# Single replacements in a nanobody designed against a plant Syndetin C-terminal domain-containing protein

The starting design was a nanobody (VHH) of 112 residues, modelled lying against a short helical stretch and the chain end of a Syndetin C-terminal domain-containing protein from flowering plants (Mesangiospermae). All structures and effects on binding described here are computed estimates, not measurements.

Target sequence: MWMQHACQIQDLLLEYGLEIVAETLIEGLSHVRRCTDEGRALMSLDLQVLINGLQHFVSINVKPKLQTVETFVKAYYLPETEYVHWARSHPEYSKTQVIGLVNLVAMTKSWKRKIRLEVLEKIEASVI

Starting binder sequence: EVQLVESGGGLVQAGGSLRLSCVASGITIRTNTLAWYRQPPGNERDWVATIKGSYIDYADSVKGRFTVSRDNAKNTLYLQMNSLEPEDTATYYCWDKKFQIWGQGTLVTVSS

Modelled complex:
């Protein structure tokens, strides 16, 4: 009885902690102003190392809890025409976080100003 | 407890139609922003349509084939799916923006 209750409490705390870690990483990534394609690939690798390392210390499945971070990292590579639909498909990210990502990508990949402004405007105006 | 429950999924032949329902409990959805999403097998969840008041918007892939509606008396959101294609095969979810909650999903399988 005590061991079963302690395990349930531990799992809830670990799940909450992983959710905080995920949100913190996404918020930090949304403020990145400069990156290379290679740097982004290294971030994705570092995330997998983090997931695997954490999994050794907990009984809960870590990967699903950090999946939102991986999705955010990989979104860097989307074509410019896909960001509006992607943003709508991922309501777990705030508009500010998505705008931060689009600003990074537009700067790094030298999008035309018209396209950058259209994408940002559509994301800002989205009902979702 | 706040809950969204989808129903109406099933197996249907290509070209067929289905209507999905999403019944809300514990909340009133009359003025809420609501959306339909779908998750094809082995793929990420994808946006289908949004409704807020009289505003309705659809993903390009479903425009003209899918229609969203709301019955405020039944506190229910609907997705009418016509001219179904095998690519429409997915688990369909409803989502409420205000409470940021998901339903459990209803599986739609479209056979060729």
């Amino acid at each position: 009885m005590w061991m079963q209750h302690a395990c349930q409490i531990q799992d809830l705390l670990l799940e909450y902690g992983l959710e905080i870690v995920a949100e913190t990483l996404i918020e930090g990534l949304s403020h990145v102003r400069r990156c290379t394609d290679e740097g982004r690939a290294l971030m994705s690798l570092d995330l997998q190392v983090l997931i695997n390392g954490l999994q050794h210390f907990v009984s809960i499945n870590v990967k699903p809890k950090l999946q939102t971070v991986e999705t955010f990292v990989k979104a860097y590579y989307l074509p410019e025409t896909e960001y509006v639909h992607w943003a709508r498909s991922h309501p777990e990210y705030s508009k500010t976080q998505v705008i931060g990502l689009v600003n990074l990508v537009a700067m790094t990949k030298s999008w035309k100003r018209k396209i950058r402004l259209e994408v940002l405007e559509k994301i800002e105006a989205s009902v979702i | 407890e706040v809950q969204l429950v989808e129903s109406g999924g099933g197996l249907v032949q290509a070209g067929g139609s289905l209507r999905l329902s999403c019944v809300a409990s514990g909340i009133t959805i009359r003025t809420n922003t609501l959306a339909w999403y779908r998750q094809p097998p082995g793929n990420e969840r994808d946006w289908v349509a949004t409704i807020k008041g009289s505003y309705i918007d659809y993903a390009d892939s479903v425009k003209g084939r899918f229609t969203v509606s709301r019955d405020n008396a039944k506190n229910t959101l609907y997705l009418q799916m016509n001219s179904l294609e095998p690519e429409d095969t997915a688990t369909y979810y409803c989502w409420d923006k205000k409470f940021q909650i998901w339903g459990q999903g209803t599986l739609v399988t479209v056979s060729s």

Residues are numbered sequentially along each chain, not by an antibody scheme.

The binder's framework covered target H85, R88 and S89, which lie in a helix, and P91 in the following loop. Binder Y37 hydrogen-bonded to the backbone of R88 and rested against S89 and P91, while binder D46 hydrogen-bonded to H85 and S89. Binder W47 lay across H85, R88, S89 and I128, with a backbone hydrogen bond to S89, and binder W102 met P91.

The CDRs gathered mainly around the target's last residues, V127 and I128. Binder T33, K52 and Y55 touched V127, T50 touched I128, and W95 spanned P91 and I128. Binder K97 hydrogen-bonded to the backbone of V127, and binder D57 formed a salt bridge with target R88.

Each trial made one replacement in the best design so far, called the reference, and was compared with it.

## Trial 1: F99->Y

For the binder carrying F99->Y, association with the target was predicted to be strongly disfavored relative to the reference. F99, in CDR3, had no steady contact with the target, yet adding a hydroxyl to its ring left the binder without a reliable placement. The contacts did not explain this loss, and the starting design remained the reference.

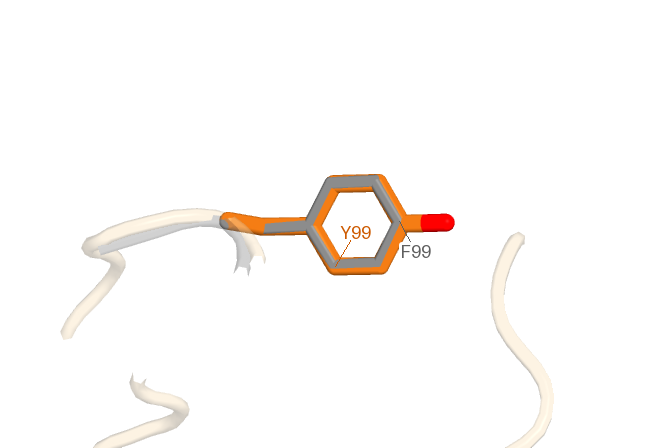
F99->Y laid onto the reference pose, with the old side chain gray and the new one orange; target residues, blue in these close-ups, are too distant to be drawn here. The close-ups each come from a single predicted structure, whose polar contacts are dashed; some don't hold up in repeat predictions, and the text doesn't count them.

## Trial 2: K52->G

The binder with K52->G was predicted to underperform the reference by a wide margin. K52 in CDR2 had rested against target V127, and the glycine variant found no dependable pose. Lysine offers a long hydrocarbon stem as well as a charge, so removing it probably uncovered the valine and may also have loosened the loop. K52 was retained.

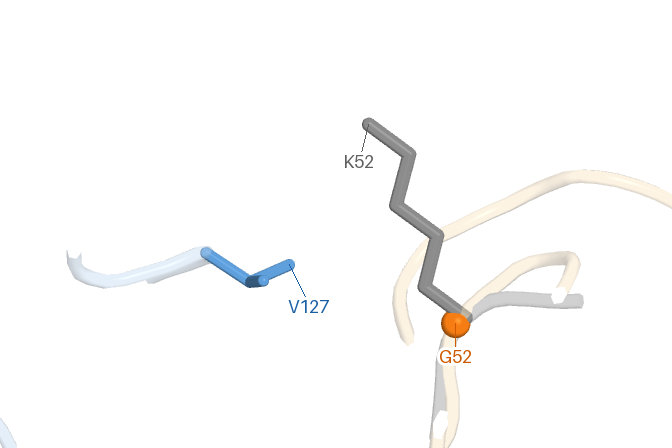
K52->G laid onto the reference pose, with target V127.

## Trial 3: Y55->T

Taken on its own, Y55->T appeared to disfavor binding in the model. The CDR2 tyrosine had lain against target V127, whereas the threonine variant could not be placed with confidence. Threonine keeps a hydroxyl but is much shorter, and presumably could not supply the broad face of the ring. The replacement was not kept.

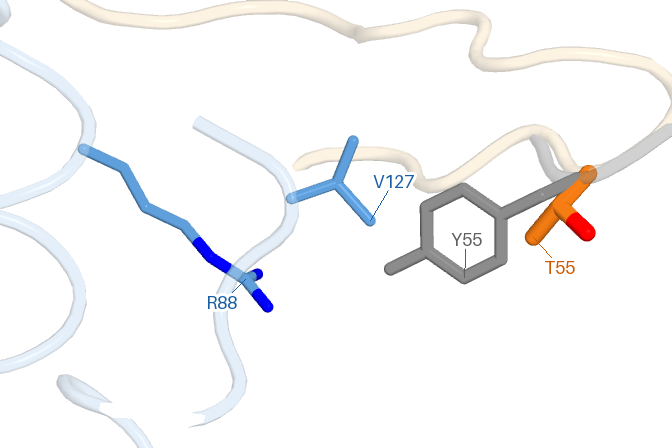
Y55->T laid onto the reference pose, with target R88 and V127.

## Trial 4: T33->F

Against the target, the T33->F form was predicted to perform far worse than the reference. T33 in CDR1 had touched target V127, and with phenylalanine the pose became uncertain. An aromatic ring can suit a valine chemically, but this one may have been too large for a space shared with other binder side chains. T33 stayed.

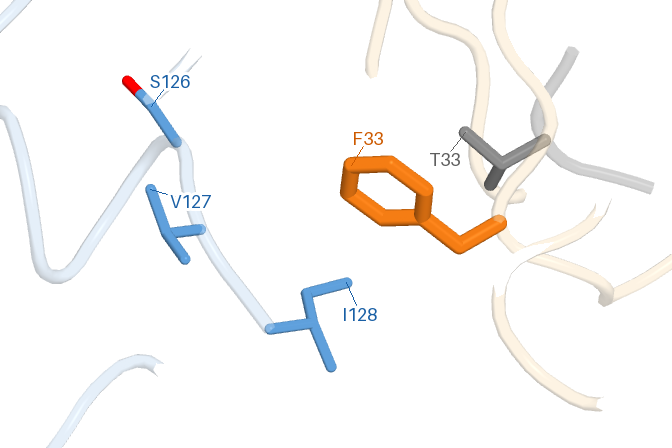
T33->F, with target S126, V127 and I128.

## Trial 5: D57->Y

D57->Y left the binder a much weaker one in the prediction. The CDR2 aspartate had formed a salt bridge with target R88, and the tyrosine variant had no well-defined position on the target. Tyrosine can stack against arginine but carries no negative charge, which suggested that the charge pairing mattered here. The reference was unchanged.

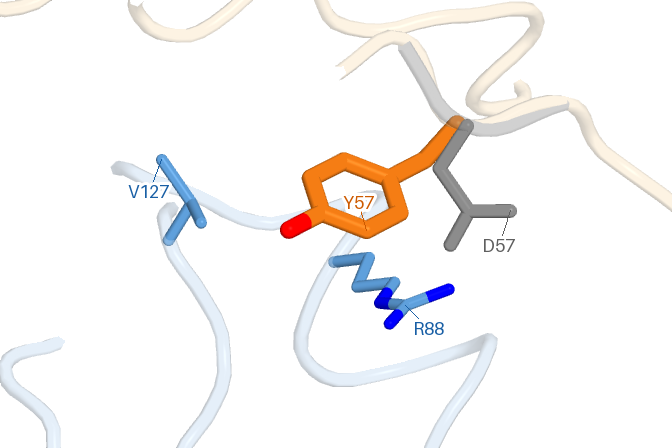
D57->Y laid onto the reference pose, with target R88 and V127.

## Trial 6: K97->R

For the K97->R variant, the modelled interface bound far worse than that of the reference. K97 in CDR3 had hydrogen-bonded to the backbone of target V127, and arginine gave no trustworthy pose. Because the positive charge was preserved, the likely difficulty was geometric: a broad, flat guanidinium group may not fit where a compact amine does. K97 was kept.

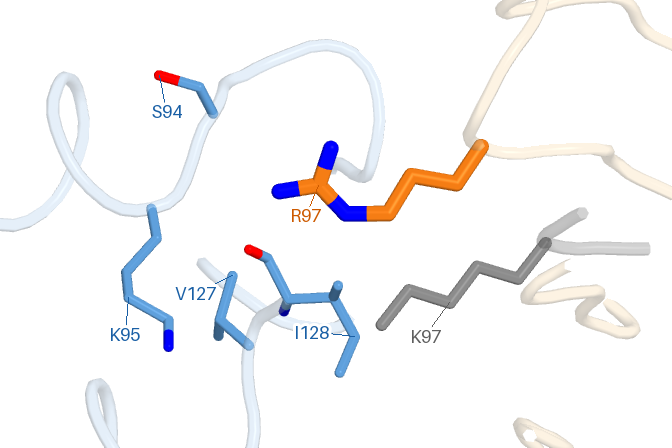
K97->R, with target S94, K95, V127 and I128.

## Trial 7: Y55->L

With Y55->L, predicted association was disfavored relative to the reference. The CDR2 tyrosine's contact with target V127 gave way to an uncertain placement of the binder. Leucine is ordinarily a good partner for valine, so this result, alongside that for threonine, suggested a need for the ring's shape or reach beyond simple hydrophobicity. Y55 remained.

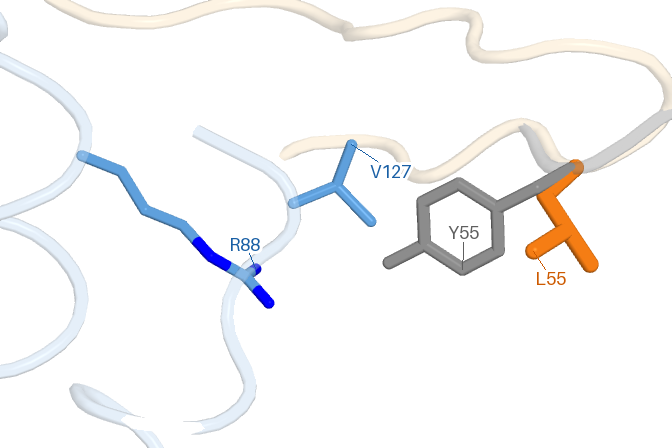
Y55->L laid onto the reference pose, with target R88 and V127.

## Trial 8: K97->M

The binder with K97->M was computed to fall far short of the reference. Methionine resembles lysine in being long and flexible, but it cannot donate the hydrogen bond that this CDR3 residue had made to the backbone of target V127. No reliable pose emerged. Together with the arginine result, this implied that both the amine and its fit mattered, and the replacement was dropped.

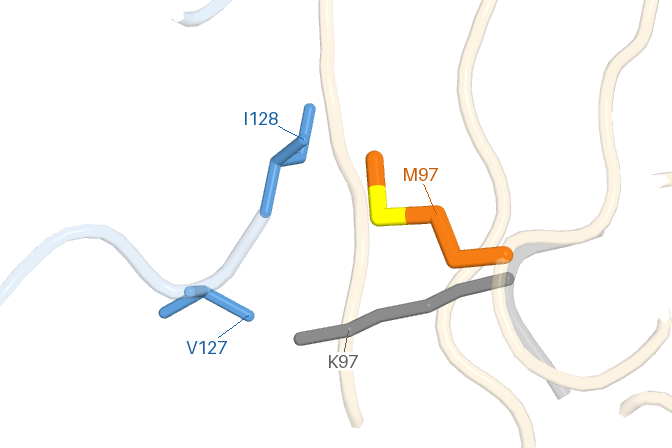
K97->M laid onto the reference pose, with target V127 and I128.

## Trial 9: K97->W

By itself, K97->W was predicted to disfavor binding strongly. The lysine's hydrogen bond to the backbone of target V127 was again exchanged for an unresolved pose. Tryptophan has a donor in its ring, but that donor is uncharged and fixed in a bulky frame, and probably could not take the amine's place. The reference stood.

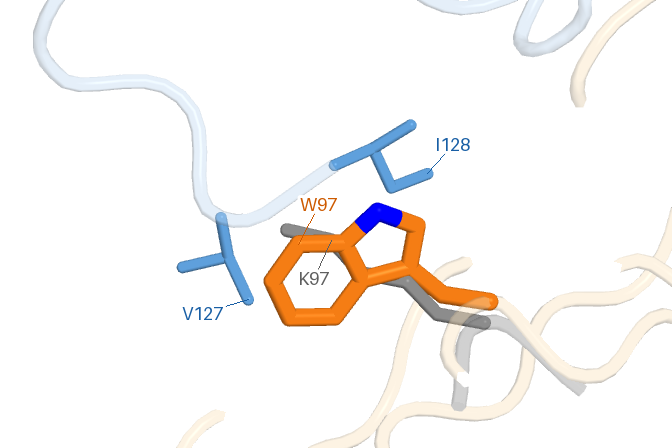
K97->W laid onto the reference pose, with target V127 and I128.

## Trial 10: T33->E

The T33->E form performed far worse against the target than the reference in the model. Where the CDR1 threonine had met target V127, glutamate brought extra length and a charge, and the binder could no longer be positioned reliably. Phenylalanine and glutamate differ chemically but are both larger than threonine, so limited room was a plausible common cause. T33 was retained.

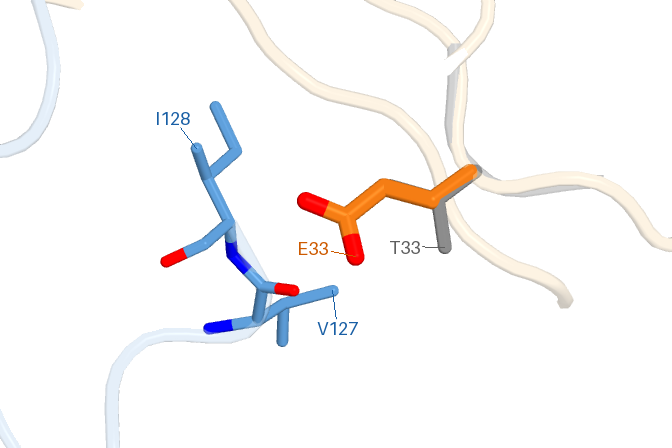
T33->E laid onto the reference pose, with target V127 and I128.

## Trial 11: A35->I

A35->I produced what was expected to be a much weaker binder. A35 in CDR1 had only grazed target I128, which might suggest a gap for a larger hydrophobic group to fill. The isoleucine variant, however, had no convincing pose. Its branched side chain may have crowded I128 or the binder residues around it, and it was not carried forward.

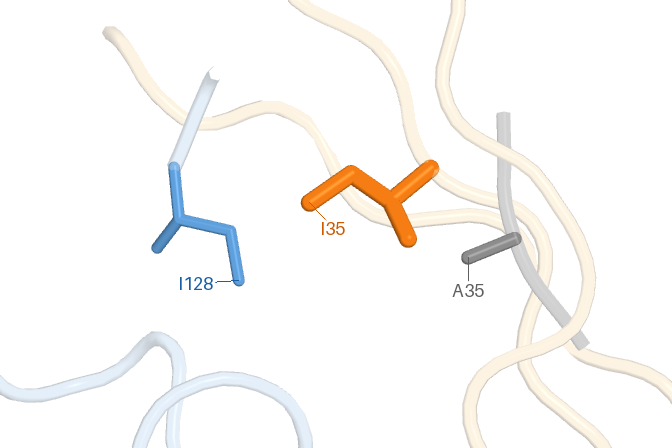
A35->I, with target I128.

## Trial 12: Y55->M

The interface of the Y55->M variant was predicted to bind worse than that of the reference. Methionine has more reach than threonine or leucine, but it too gave an uncertain pose in place of the CDR2 tyrosine's contact with target V127. A flexible chain apparently did not substitute for a rigid ring. Y55 was kept.

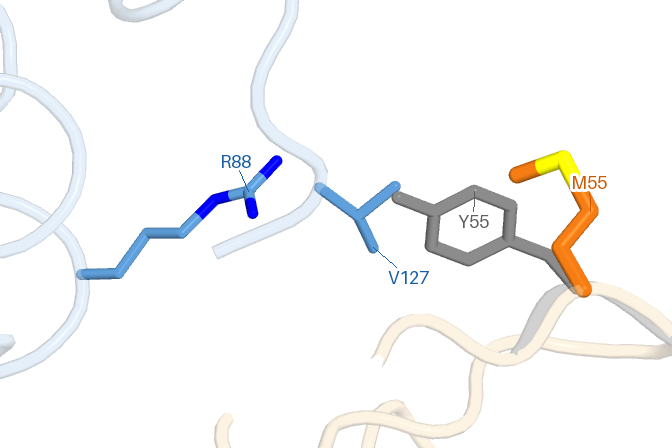
Y55->M laid onto the reference pose, with target R88 and V127.

## Trial 13: Y55->V

For the binder carrying Y55->V, computed association was strongly disfavored relative to the reference. The tyrosine had covered target V127, and the short valine left the binder without a settled position. This was the largest loss at the position, although the contacts did not show why valine fared worse than the similarly sized threonine. All four substitutes lacked an aromatic ring, and none was adopted.

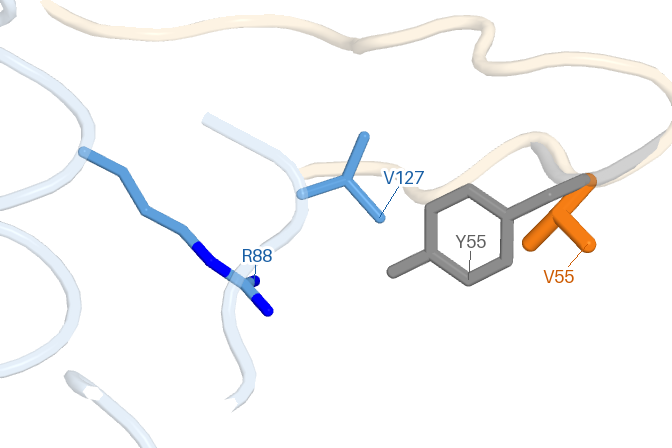
Y55->V laid onto the reference pose, with target R88 and V127.

## Trial 14: D57->E

The binder with D57->E was predicted to outbind the reference by a wide margin. Glutamate preserved the CDR2 salt bridge with target R88 while lengthening the side chain by one methylene group. New hydrogen bonds appeared elsewhere, from binder framework residue E44 to target H90 and from binder K97 to the backbone of target I128.

The extra reach may have let the binder settle more closely on both parts of the site without giving up the salt bridge. This reading also fitted the loss with tyrosine, which added length but removed the charge. The D57->E design became the reference.

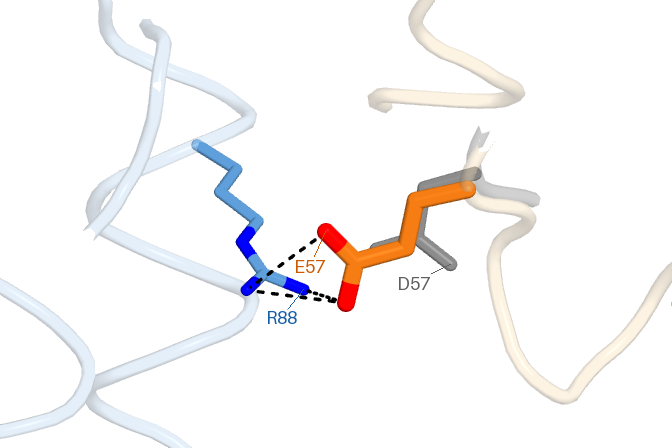
D57->E, with target R88.

## Trial 15: T50->D

Taken on its own, T50->D appeared to favor binding in the prediction, improving on the new reference. In that reference, T50 in CDR2 lay against both target V127 and I128, and aspartate kept these contacts. Binder W47 lost its contact with I128. The contacts did not account for the gain, since aspartate formed no new hydrogen bond or salt bridge with the target. The replacement was kept, making T50->D + D57->E the reference.

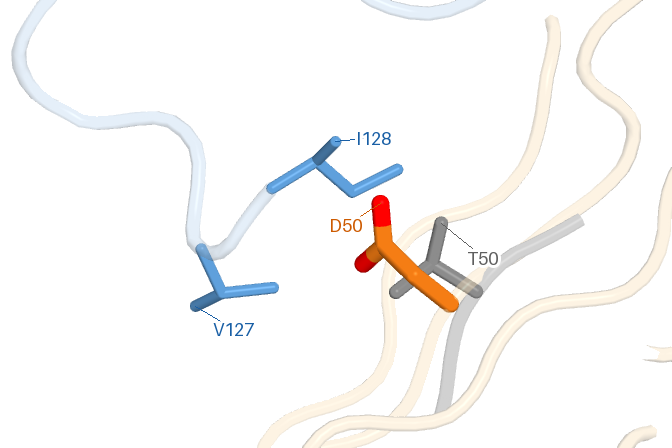
T50->D, with target V127 and I128.

## Trial 16: K97->D

Against the target, the K97->D form was computed to perform far worse than the reference. By this stage K97 hydrogen-bonded to the backbones of target V127 and I128 and also rested against I128. The aspartate variant had no dependable pose. A short, negative side chain is poorly suited to backbone oxygens, and as with the other substitutes here, the loss of a well-placed amine was the likely cause. K97 stayed.

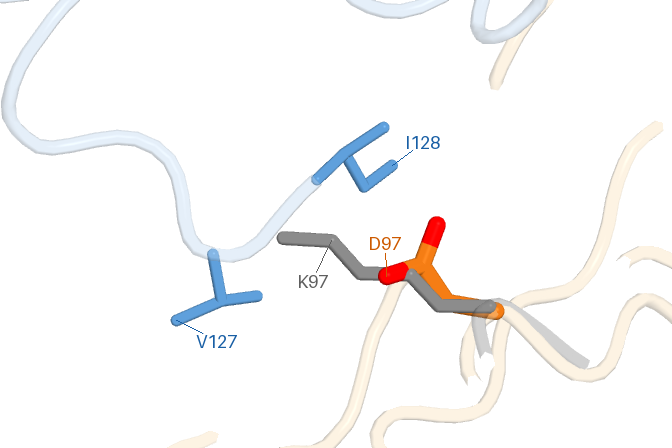
K97->D laid onto the reference pose, with target V127 and I128.

## Trial 17: A59->S

A59->S left the binder about as good as the reference in the model. This CDR2 position made only glancing contact with target H85, whether it held alanine or serine. A small added hydroxyl at the edge of the interface apparently had little to gain or disturb. The reference kept A59.

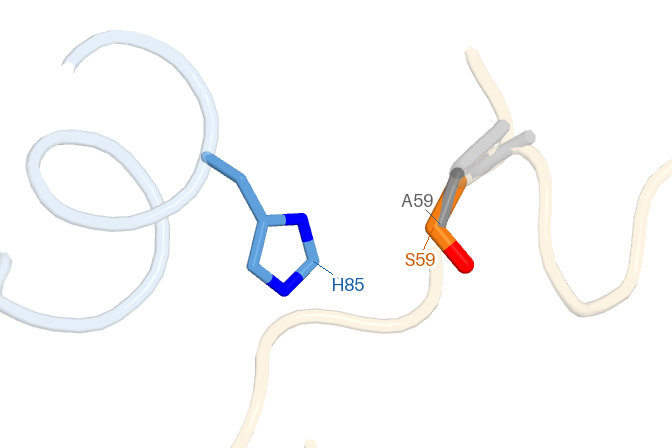
A59->S, with target H85.

## Trial 18: A35->R

For the A35->R variant, the interface was predicted to bind far worse than that of the reference. Whereas the CDR1 alanine had only brushed target I128, arginine pressed against it and hydrogen-bonded to the backbone of target R88. At the same time, binder D50 and W95 both lost their contacts with I128.

The new interactions thus seemed to come at the cost of more useful ones. As with isoleucine, the larger side chain probably intruded on the space that held I128. The replacement was discarded.

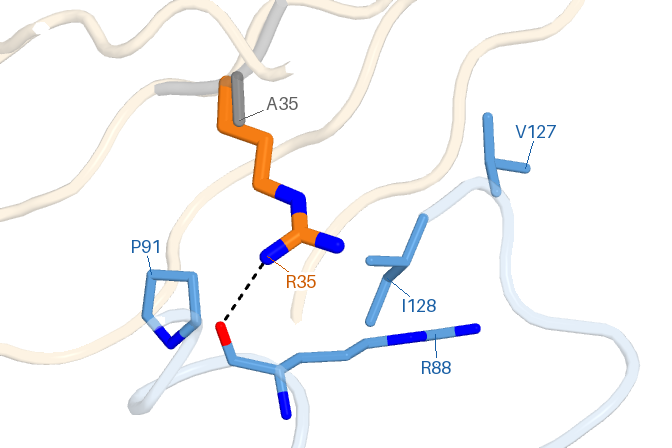
A35->R, with target R88, P91, V127 and I128.

## Final design

The best design overall carried T50->D + D57->E. It was predicted to bind far better than the starting design, with moderate confidence in the modelled interface.

Final binder sequence: EVQLVESGGGLVQAGGSLRLSCVASGITIRTNTLAWYRQPPGNERDWVADIKGSYIEYADSVKGRFTVSRDNAKNTLYLQMNSLEPEDTATYYCWDKKFQIWGQGTLVTVSS

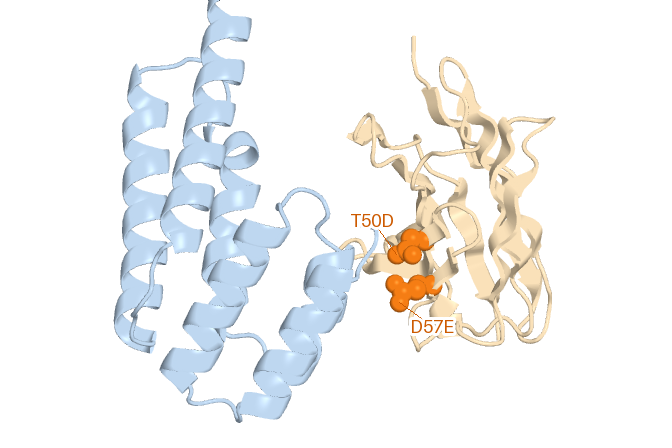
The whole final complex, with the target pale blue, the binder pale orange and the side chains that differ from the start shown as orange spheres.

## What the target wants from a binder

At the target's helix and adjoining loop, the predictions favored an acid at binder position 57 to pair with R88, with glutamate well ahead of aspartate. Binder Y37, W47, W95 and W102 supplied aromatic surface across this region, while E44 hydrogen-bonded to target H90 and D46 to target H85 and S89. These six binder residues were never replaced, so their importance was inferred from contacts alone.

At the target's chain end, the predictions favored a close fit around V127 and I128. The preferred binder residues were lysine at 97 to reach the backbone, tyrosine at 55 and lysine at 52 to cover V127, and small residues at 33 and 35 (threonine and alanine). Aspartate was preferred to threonine at 50, for reasons the contacts did not reveal, and position 59 accepted alanine or serine.

The predictions argued against enlarging binder positions 33 or 35, removing the side chain at 52, losing the ring at 55 or the charge at 57, and replacing K97, even with arginine. They also disfavored tyrosine at 99, showing that a residue without steady target contact was not necessarily free to change.